Scientist: The target is the transcription antitermination protein NusB from Kiloniella: MTVTEDNTKAPNASLKKSMARLALIQALFQIEFNQGSSKTVLDEFLNMRRDEEVDGLNIAAMDQKLFIELYKGINQERELLDDMLVSVLDKSWPIHRLDPLLRLVMIAGAYEIQQRVETPVKVIISEYVDVAHAFLGDKETAMVNGVLDRLAHSLRKDEF

The starting minibinder is: MTLKELKEKAEKLLEEVKENGYTSETQKKVISIMKQLRDFDPSDEEYQEVIRLIFQVDYLKPIR

The two are predicted to dock like this:
């Protein structure tokens, strides 16, 4: 096909979901450490700010439905998700001592494993391992993989 | 190293990636900045700016 390079660079459905997960982690970080509301952060990502040069995020390049679903669900269930992670983490490593980004990646992965049964657990784990790999070292990446795998074996037994 | 200096490093990295593209050296620099951030308070405005810049760098990673 000879039409345009735009089609070869346009994200397919899977890539749009990966972008949504990356944007989700950024949004969760912003709400975690700002005193603003979750609505304000959501508005900045979707409706009130289309500031491409600052964030580099193209709203059209991500799966906005997935982003909103995960963002709202995680914020609503946050206390339960924190408890879930405490139950699987090594007792010598308190959750609040972890790198903030590492913790949020694990929170998002845990939520998706628990709530999005339509997405294969192997895909969920791989996606959040990839986020950790981009920003954190090999040790942190391995921790995400191990924690999410333990949760998956508990929450999604039929997939093993 | 101060948060101001880390922010300047992140700004320089973003400019390098915008001009020359994302490379394996880019990822090493991102991880180095993230490791140094661990000594600072995540609620600090400059900390948050460094994080925002680092996400912009990752959004420029080629799709493959």
């Amino acid at each position: 096909m000879t039409v345009t390079e735009d089609n070869t660079k346009a994200p397919n459905a899977s890539l749009k979901k990966s972008m949504a997960r990356l944007a989700l982690i950024q949004a969760l970080f912003q709400i975690e450490f700002n005193q603003g509301s979750s609505k304000t952060v959501l508005d900045e990502f979707l409706n009130m700010r289309r500031d491409e040069e600052v964030d580099g995020l193209n709203i059209a390049a991500m799966d906005q439905k997935l982003f909103i679903e995960l963002y709202k669900g995680i914020n609503q269930e946050r206390e339960l998700l924190d408890d879930m992670l405490v139950s699987v983490l090594d007792k010598s490593w308190p959750i609040h001592r972890l790198d903030p980004l590492l913790r949020l990646v694990m929170i998002a992965g845990a939520y998706e494993i628990q709530q999005r049964v339509e997405t294969p657990v192997k895909v969920i784990i791989s996606e959040y391992v990839d986020v950790a790999h981009a920003f954190l070292g090999d040790k942190e990446t391995a921790m995400v993989n191990g924690v999410l795998d333990r949760l998956a074996h508990s929450l999604r037994k039929d997939e093993f | 190293m101060t948060l101001k200096e880390l922010k300047e490093k992140a700004e320089k990295l973003l400019e390098e990636v915008k001009e020359n593209g994302y490379t394996s050296e880019t990822q090493k620099k991102v991880i180095s900045i993230m490791k140094q951030l661990r000594d600072f308070d995540p609620s600090d405005e400059e900390y948050q700016e460094v994080i925002r810049l680092i996400f912009q760098v990752d959004y420029l990673k080629p799709i493959r």

Colleague: Every structure and effect described here is computed rather than measured.

Scientist: The binder's Gln56, in helix 3, rests against target Asp55. Is Gln56Ser predicted to strengthen or weaken binding?

Colleague: Neither; predicted binding stays about the same. Serine still reaches Asp55, so the extra length seems dispensable. The starting design remains the template.

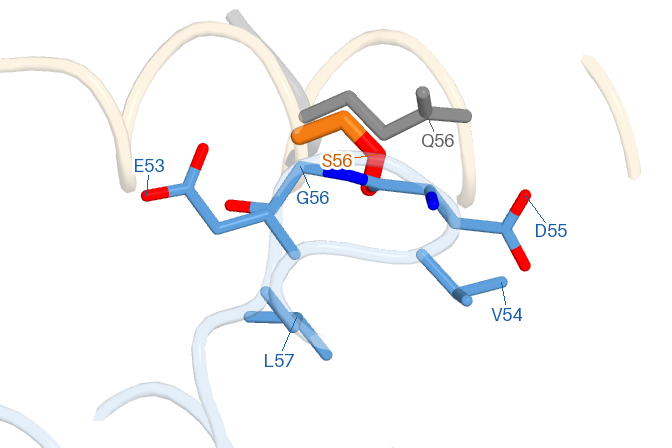
Gln56Ser near target Asp55, with the old side chain gray, the new one orange and target residues blue. The close-ups each come from a single predicted structure, whose polar contacts are dashed; a bond that most other predictions lack is treated as absent in the text.

Scientist: Binder Arg38, in helix 2, forms salt bridges with target Asp99 and Glu140, and Arg52, in helix 3, with target Asp55. What would you expect from Arg38Glu + Arg52Lys?

Colleague: Expect much weaker binding, with no reliable placement on the target. Glutamate would face two like charges while lysine stays positive, though the pair doesn't isolate either effect.

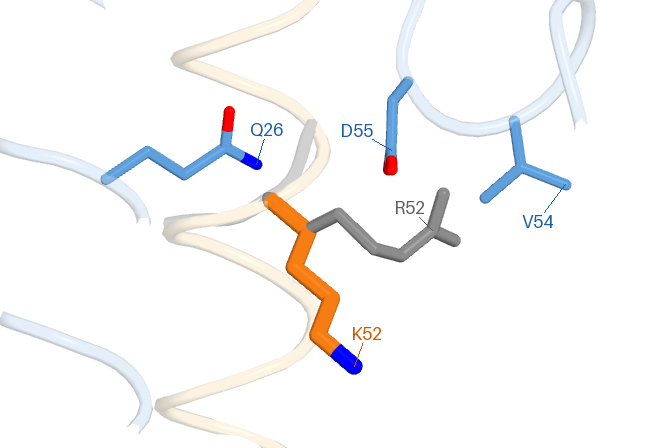
Arg52Lys near target Gln26 and Asp55.

Scientist: Binder Ile31, in helix 2, contacts target Leu136. Is Ile31Thr a stronger or weaker binder than the template?

Colleague: Far weaker, by prediction, and its position is uncertain. A short, polar side chain may cover that leucine poorly.

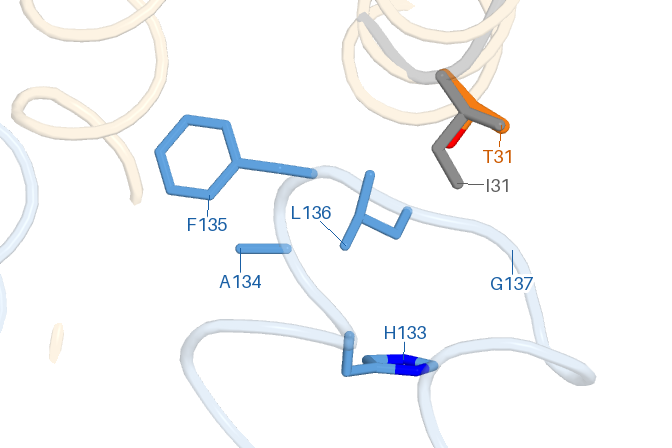
Ile31Thr near target Phe135 and Leu136.

Scientist: Does Arg38Tyr, replacing the partner of target Asp99 and Glu140, leave affinity intact?

Colleague: No, predicted affinity drops sharply, and no convincing complex forms. Neutral tyrosine cannot make salt bridges, which suggests this acidic patch needs a positive charge.

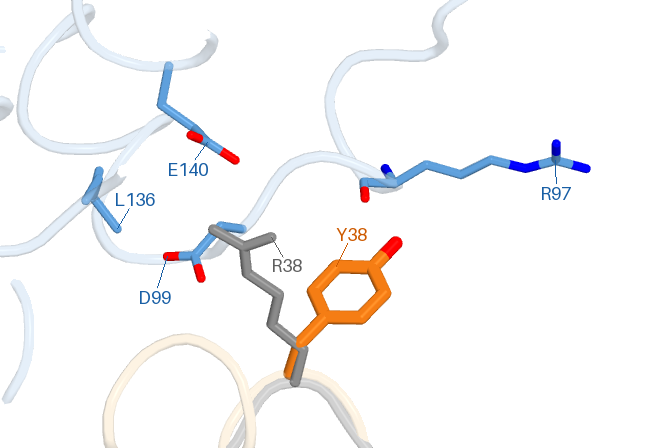
Arg38Tyr near target Asp99 and Glu140.

Scientist: Describe the change in predicted affinity from Arg52Ile, at the residue paired with target Asp55.

Colleague: Predicted affinity falls steeply, with no dependable binding arrangement. Losing the charge may matter, as may putting a beta-branched residue in a helix.

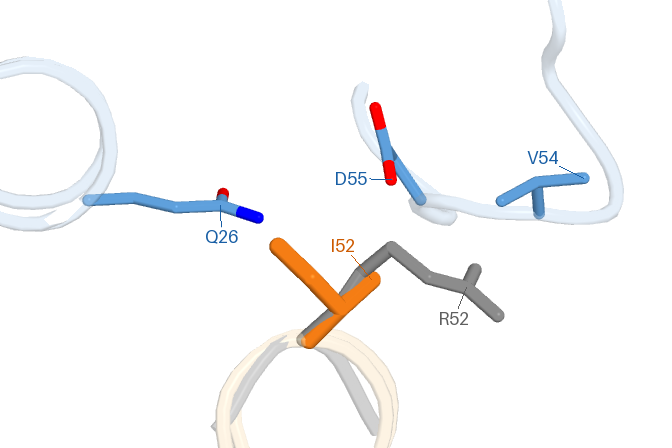
Arg52Ile near target Gln26 and Asp55.

Scientist: Binder Ser43, in a loop, grazes target Phe33, and Ile54, in helix 3, sits against target Phe135. Is Ser43Trp + Ile54Leu predicted to strengthen or weaken binding?

Colleague: Predicted to weaken it greatly, leaving the placement unclear. Tryptophan could crowd the loop, or leucine could fit Phe135 less well; the two can't be separated.

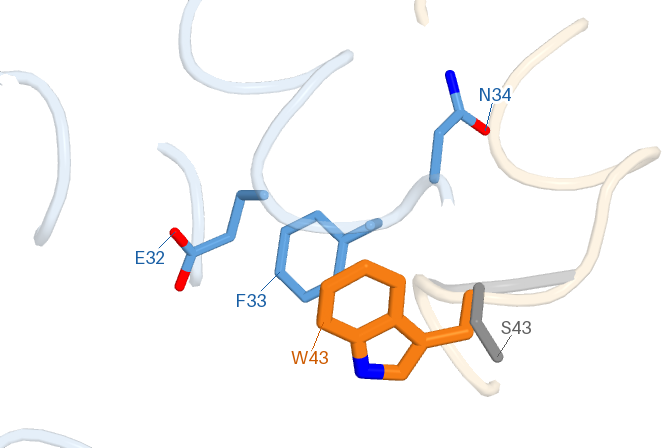
Ser43Trp near target Phe33 and Asn34.

Scientist: Binder Pro62, late in helix 3, has no consistent target contact. What would you expect from Pro62Leu?

Colleague: Expect stronger binding, probably. Leucine lies against target Ser18, Met19 and Leu22, and binder Tyr59 now reaches target Ala23, though a few contacts elsewhere disappear. The gain likely comes from covering this largely hydrophobic patch, and removing proline may also steady the helix. This becomes the template.

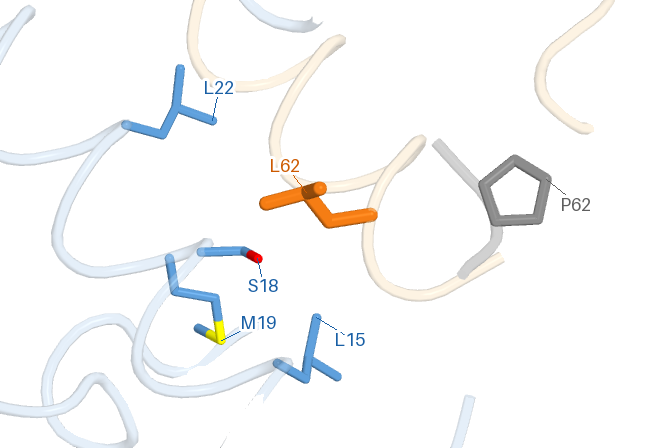
Pro62Leu near target Ser18, Met19 and Leu22.

Scientist: Here binder Ile31 touches target Leu136 and Gly137. Is Ile31Lys stronger or weaker than the template?

Colleague: Neither, the prediction puts it about on par. Lysine still contacts Leu136 and hydrogen-bonds to the backbone of target His133, while binder Gln27 loses its bond to that backbone. Lysine's carbon stem may stand in for isoleucine. The template stays.

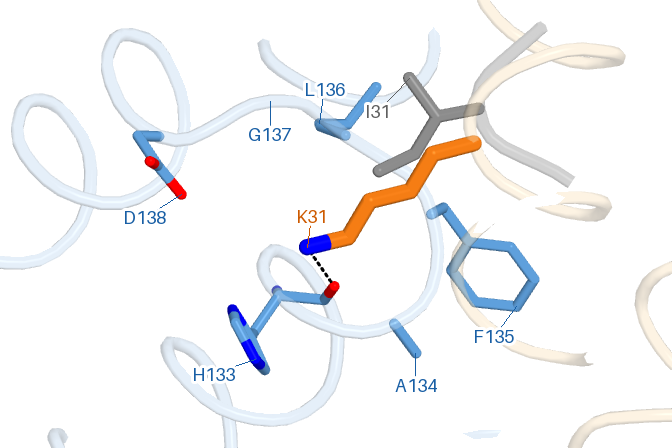
Ile31Lys near target His133 and Leu136.

Scientist: Binder Arg52 now only brushes target Gln26, while Leu62 covers target Ser18, Met19 and Leu22. Does Arg52Tyr + Leu62Met leave affinity intact?

Colleague: No, predicted affinity drops heavily. The binder shifts, with tyrosine meeting target Met48, Arg49 and Ala60, and methionine meeting target Leu15 and Met19. Binder Arg38 loses its salt bridge to target Glu140. The displacement probably costs more than the new contacts return, but neither mutation can be singled out.

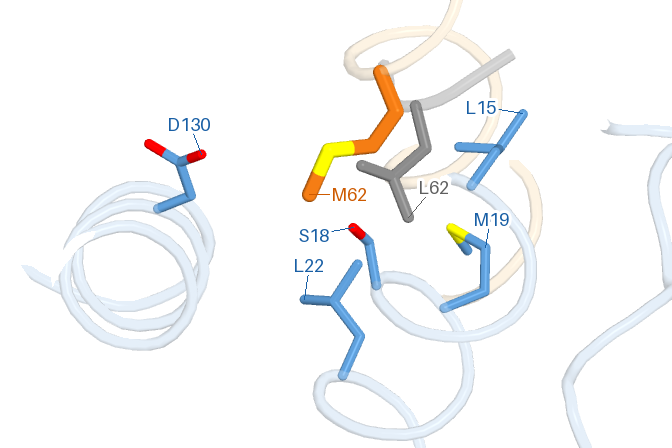
Leu62Met near target Leu15, Met19 and Leu22.

Scientist: Binder Gln48, in helix 3, leans on target Phe29. How does predicted affinity change with Gln48Thr?

Colleague: It falls a long way. Threonine hydrogen-bonds to target Asn34, but binder Tyr59 loses its hydrogen bond to target Gln26. Perhaps the shorter, branched side chain changes how the helix sits.

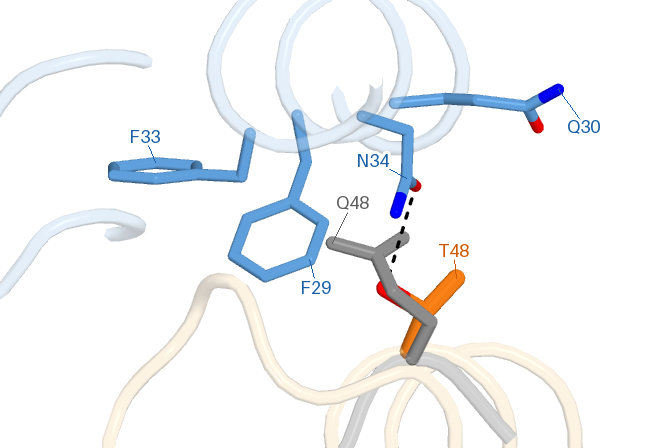
Gln48Thr near target Phe29 and Asn34.

Scientist: Binder Ser43 only skims target Phe33. Is Ser43Phe predicted to strengthen or weaken binding?

Colleague: Neither; predicted binding is much the same. The new ring meets Phe33, so an aromatic can fit here, but that contact apparently adds little. It isn't kept.

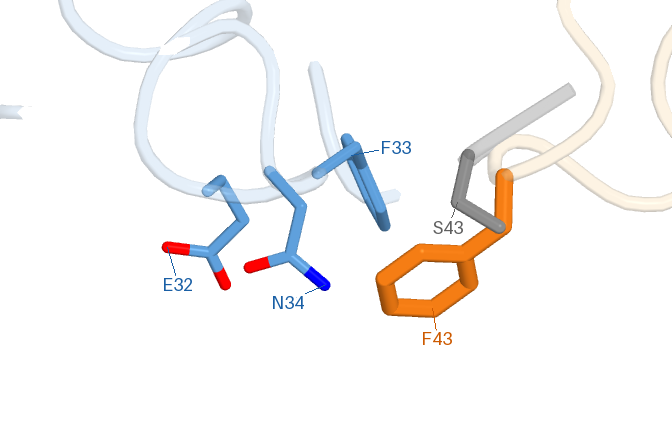
Ser43Phe near target Phe33.

Scientist: What would you expect from Ile31Val, at the contact with target Leu136 and Gly137?

Colleague: Expect roughly unchanged binding, so the template stands. Valine keeps the Leu136 contact. It resembles threonine in shape, which suggests polarity was threonine's problem, although that mutant had a different template.

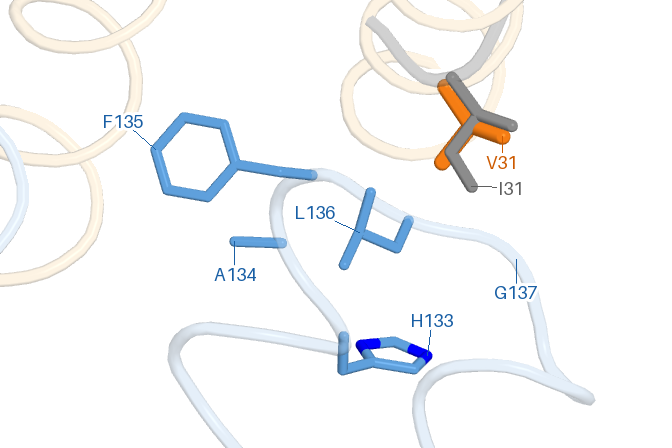
Ile31Val near target Leu136 and Gly137.

Scientist: Arg64, the binder's last residue, has only a glancing contact with target Asp55. Is Arg64Tyr stronger or weaker than the template?

Colleague: About level in the prediction, and not carried forward. Tyrosine finds no lasting partner, so this end probably contributes little.

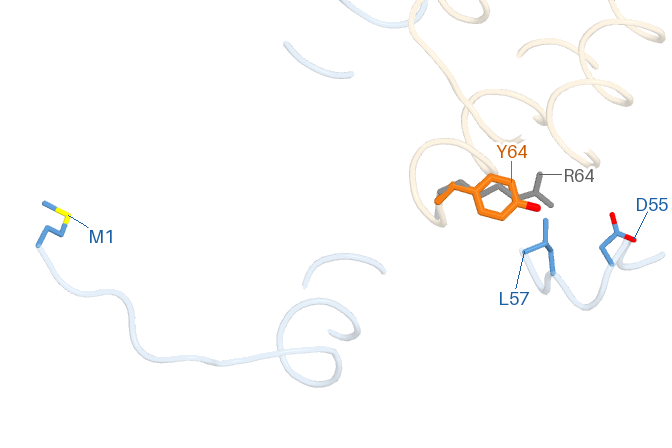
Arg64Tyr near target Asp55 and Leu57.

Scientist: Binder Pro42, in a loop, touches target Phe33. Tyr59, in helix 3, contacts target Leu22, Ala23 and Leu57, and hydrogen-bonds to Gln26 and the Ala23 backbone. Does Pro42Ile + Tyr59Trp leave affinity intact?

Colleague: No, predicted affinity is far lower. Isoleucine reaches target Phe29, Phe33 and Pro100, and tryptophan reaches target Met19, Leu22, Leu57 and Asn58, but both hydrogen bonds vanish. Losing tyrosine's hydroxyl is a plausible cause, and so is loosening the loop by removing proline.

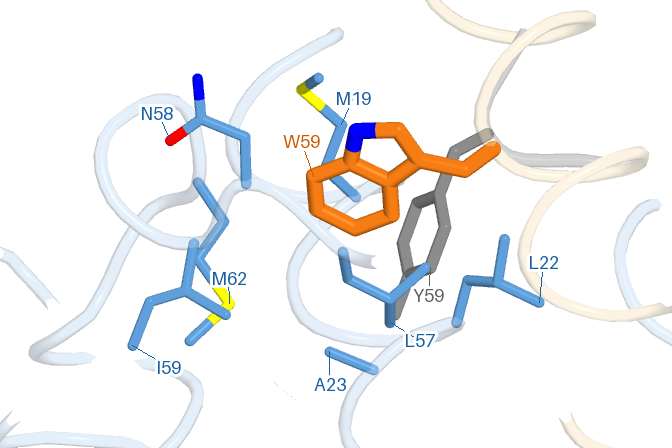
Tyr59Trp near target Leu22, Ala23 and Leu57.

Scientist: Binder Ile51, in helix 3, sits on target Phe29. Describe the predicted effect of Ile51Thr.

Colleague: Predicted affinity plunges, and the binder has no well-defined position. The aromatic ring likely needs a larger or less polar partner.

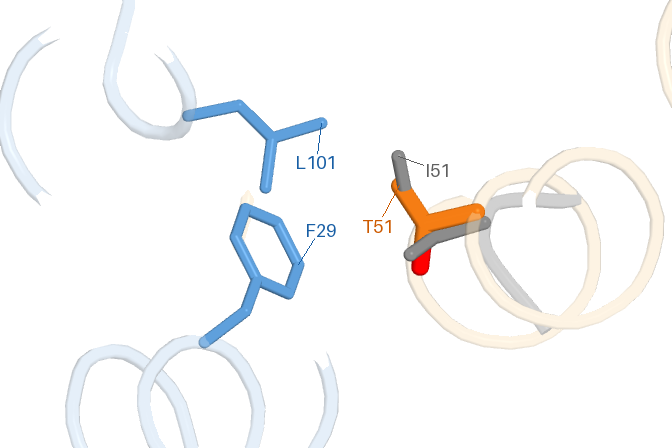
Ile51Thr near target Phe29 and Leu101.

Scientist: Binder Gln27, in helix 2, hydrogen-bonds to the side chain and backbone of target His133. Ile63, in helix 3, has no stable target contact. Is Gln27His + Ile63Ala predicted to strengthen or weaken binding?

Colleague: Predicted to strengthen it. Histidine keeps the backbone bond and rests against His133, while alanine just grazes target Met19. Binder Ile31 also reaches target Phe135, and Gln48 hydrogen-bonds to the backbone of target Phe33. Ring packing or alanine's preference for helices could help, but the credit can't be divided. Both enter the template.

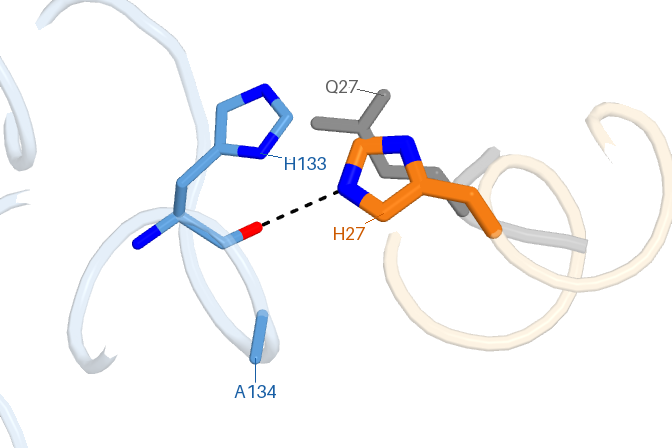
Gln27His near target His133 and Ala134.

Scientist: So binder Ile31 contacts target Phe135 and Leu136, and Gln48 both touches and hydrogen-bonds to target Phe33. What would you expect from Ile31Lys + Gln48Thr?

Colleague: Expect much weaker binding. Lysine forms a salt bridge with target Asp138 and a hydrogen bond to the Leu136 backbone, while threonine trades Phe33 for target Phe29 and Asn34. Threonine is the likelier cause, since on the previous template it was harmful alone and lysine was tolerated.

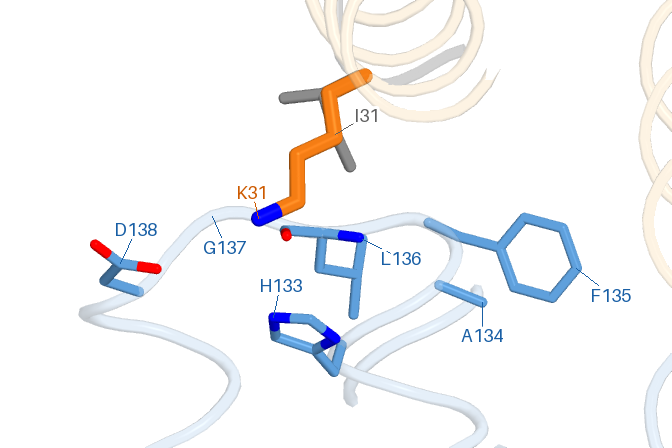
Ile31Lys near target Leu136 and Asp138.

Scientist: Which design is best overall?

Colleague: The one carrying Gln27His + Pro62Leu + Ile63Ala, predicted to bind far better than the start, with a confidently modelled interface: MTLKELKEKAEKLLEEVKENGYTSETHKKVISIMKQLRDFDPSDEEYQEVIRLIFQVDYLKLAR

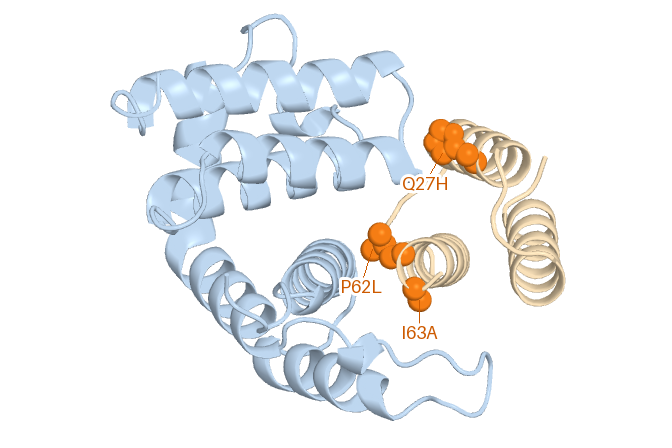
The final complex, with the target pale blue, the binder pale orange and side chains that differ from the start as orange spheres.

Scientist: What does this target want from a binder?

Colleague: The predictions favor a broad hydrophobic face: binder Ile51 on target Phe29, Leu62 on target Met19 and Leu22, and Ile31, Met34 and Ile54 around target Phe135. Binder Phe55, never varied, spans target Leu22, Ile25, Gln26, Leu101 and Phe135.

They also favor well-placed polar groups: binder Arg38 at target Asp99 and Glu140, Gln48 at the target Phe33 backbone, Tyr59 at target Gln26, and His27, together with Ala63, for the contact at target His133. Arg52 is best kept, though its contacts don't fully explain why, since its salt bridge is absent from the improved designs.

On the binder, they argue against threonine at 31, 48 or 51 and against removing the positive charge at 38. Position 31 tolerates valine or lysine, and serine at 56 or aromatics at 43 and 64, tried singly, bring no predicted gain.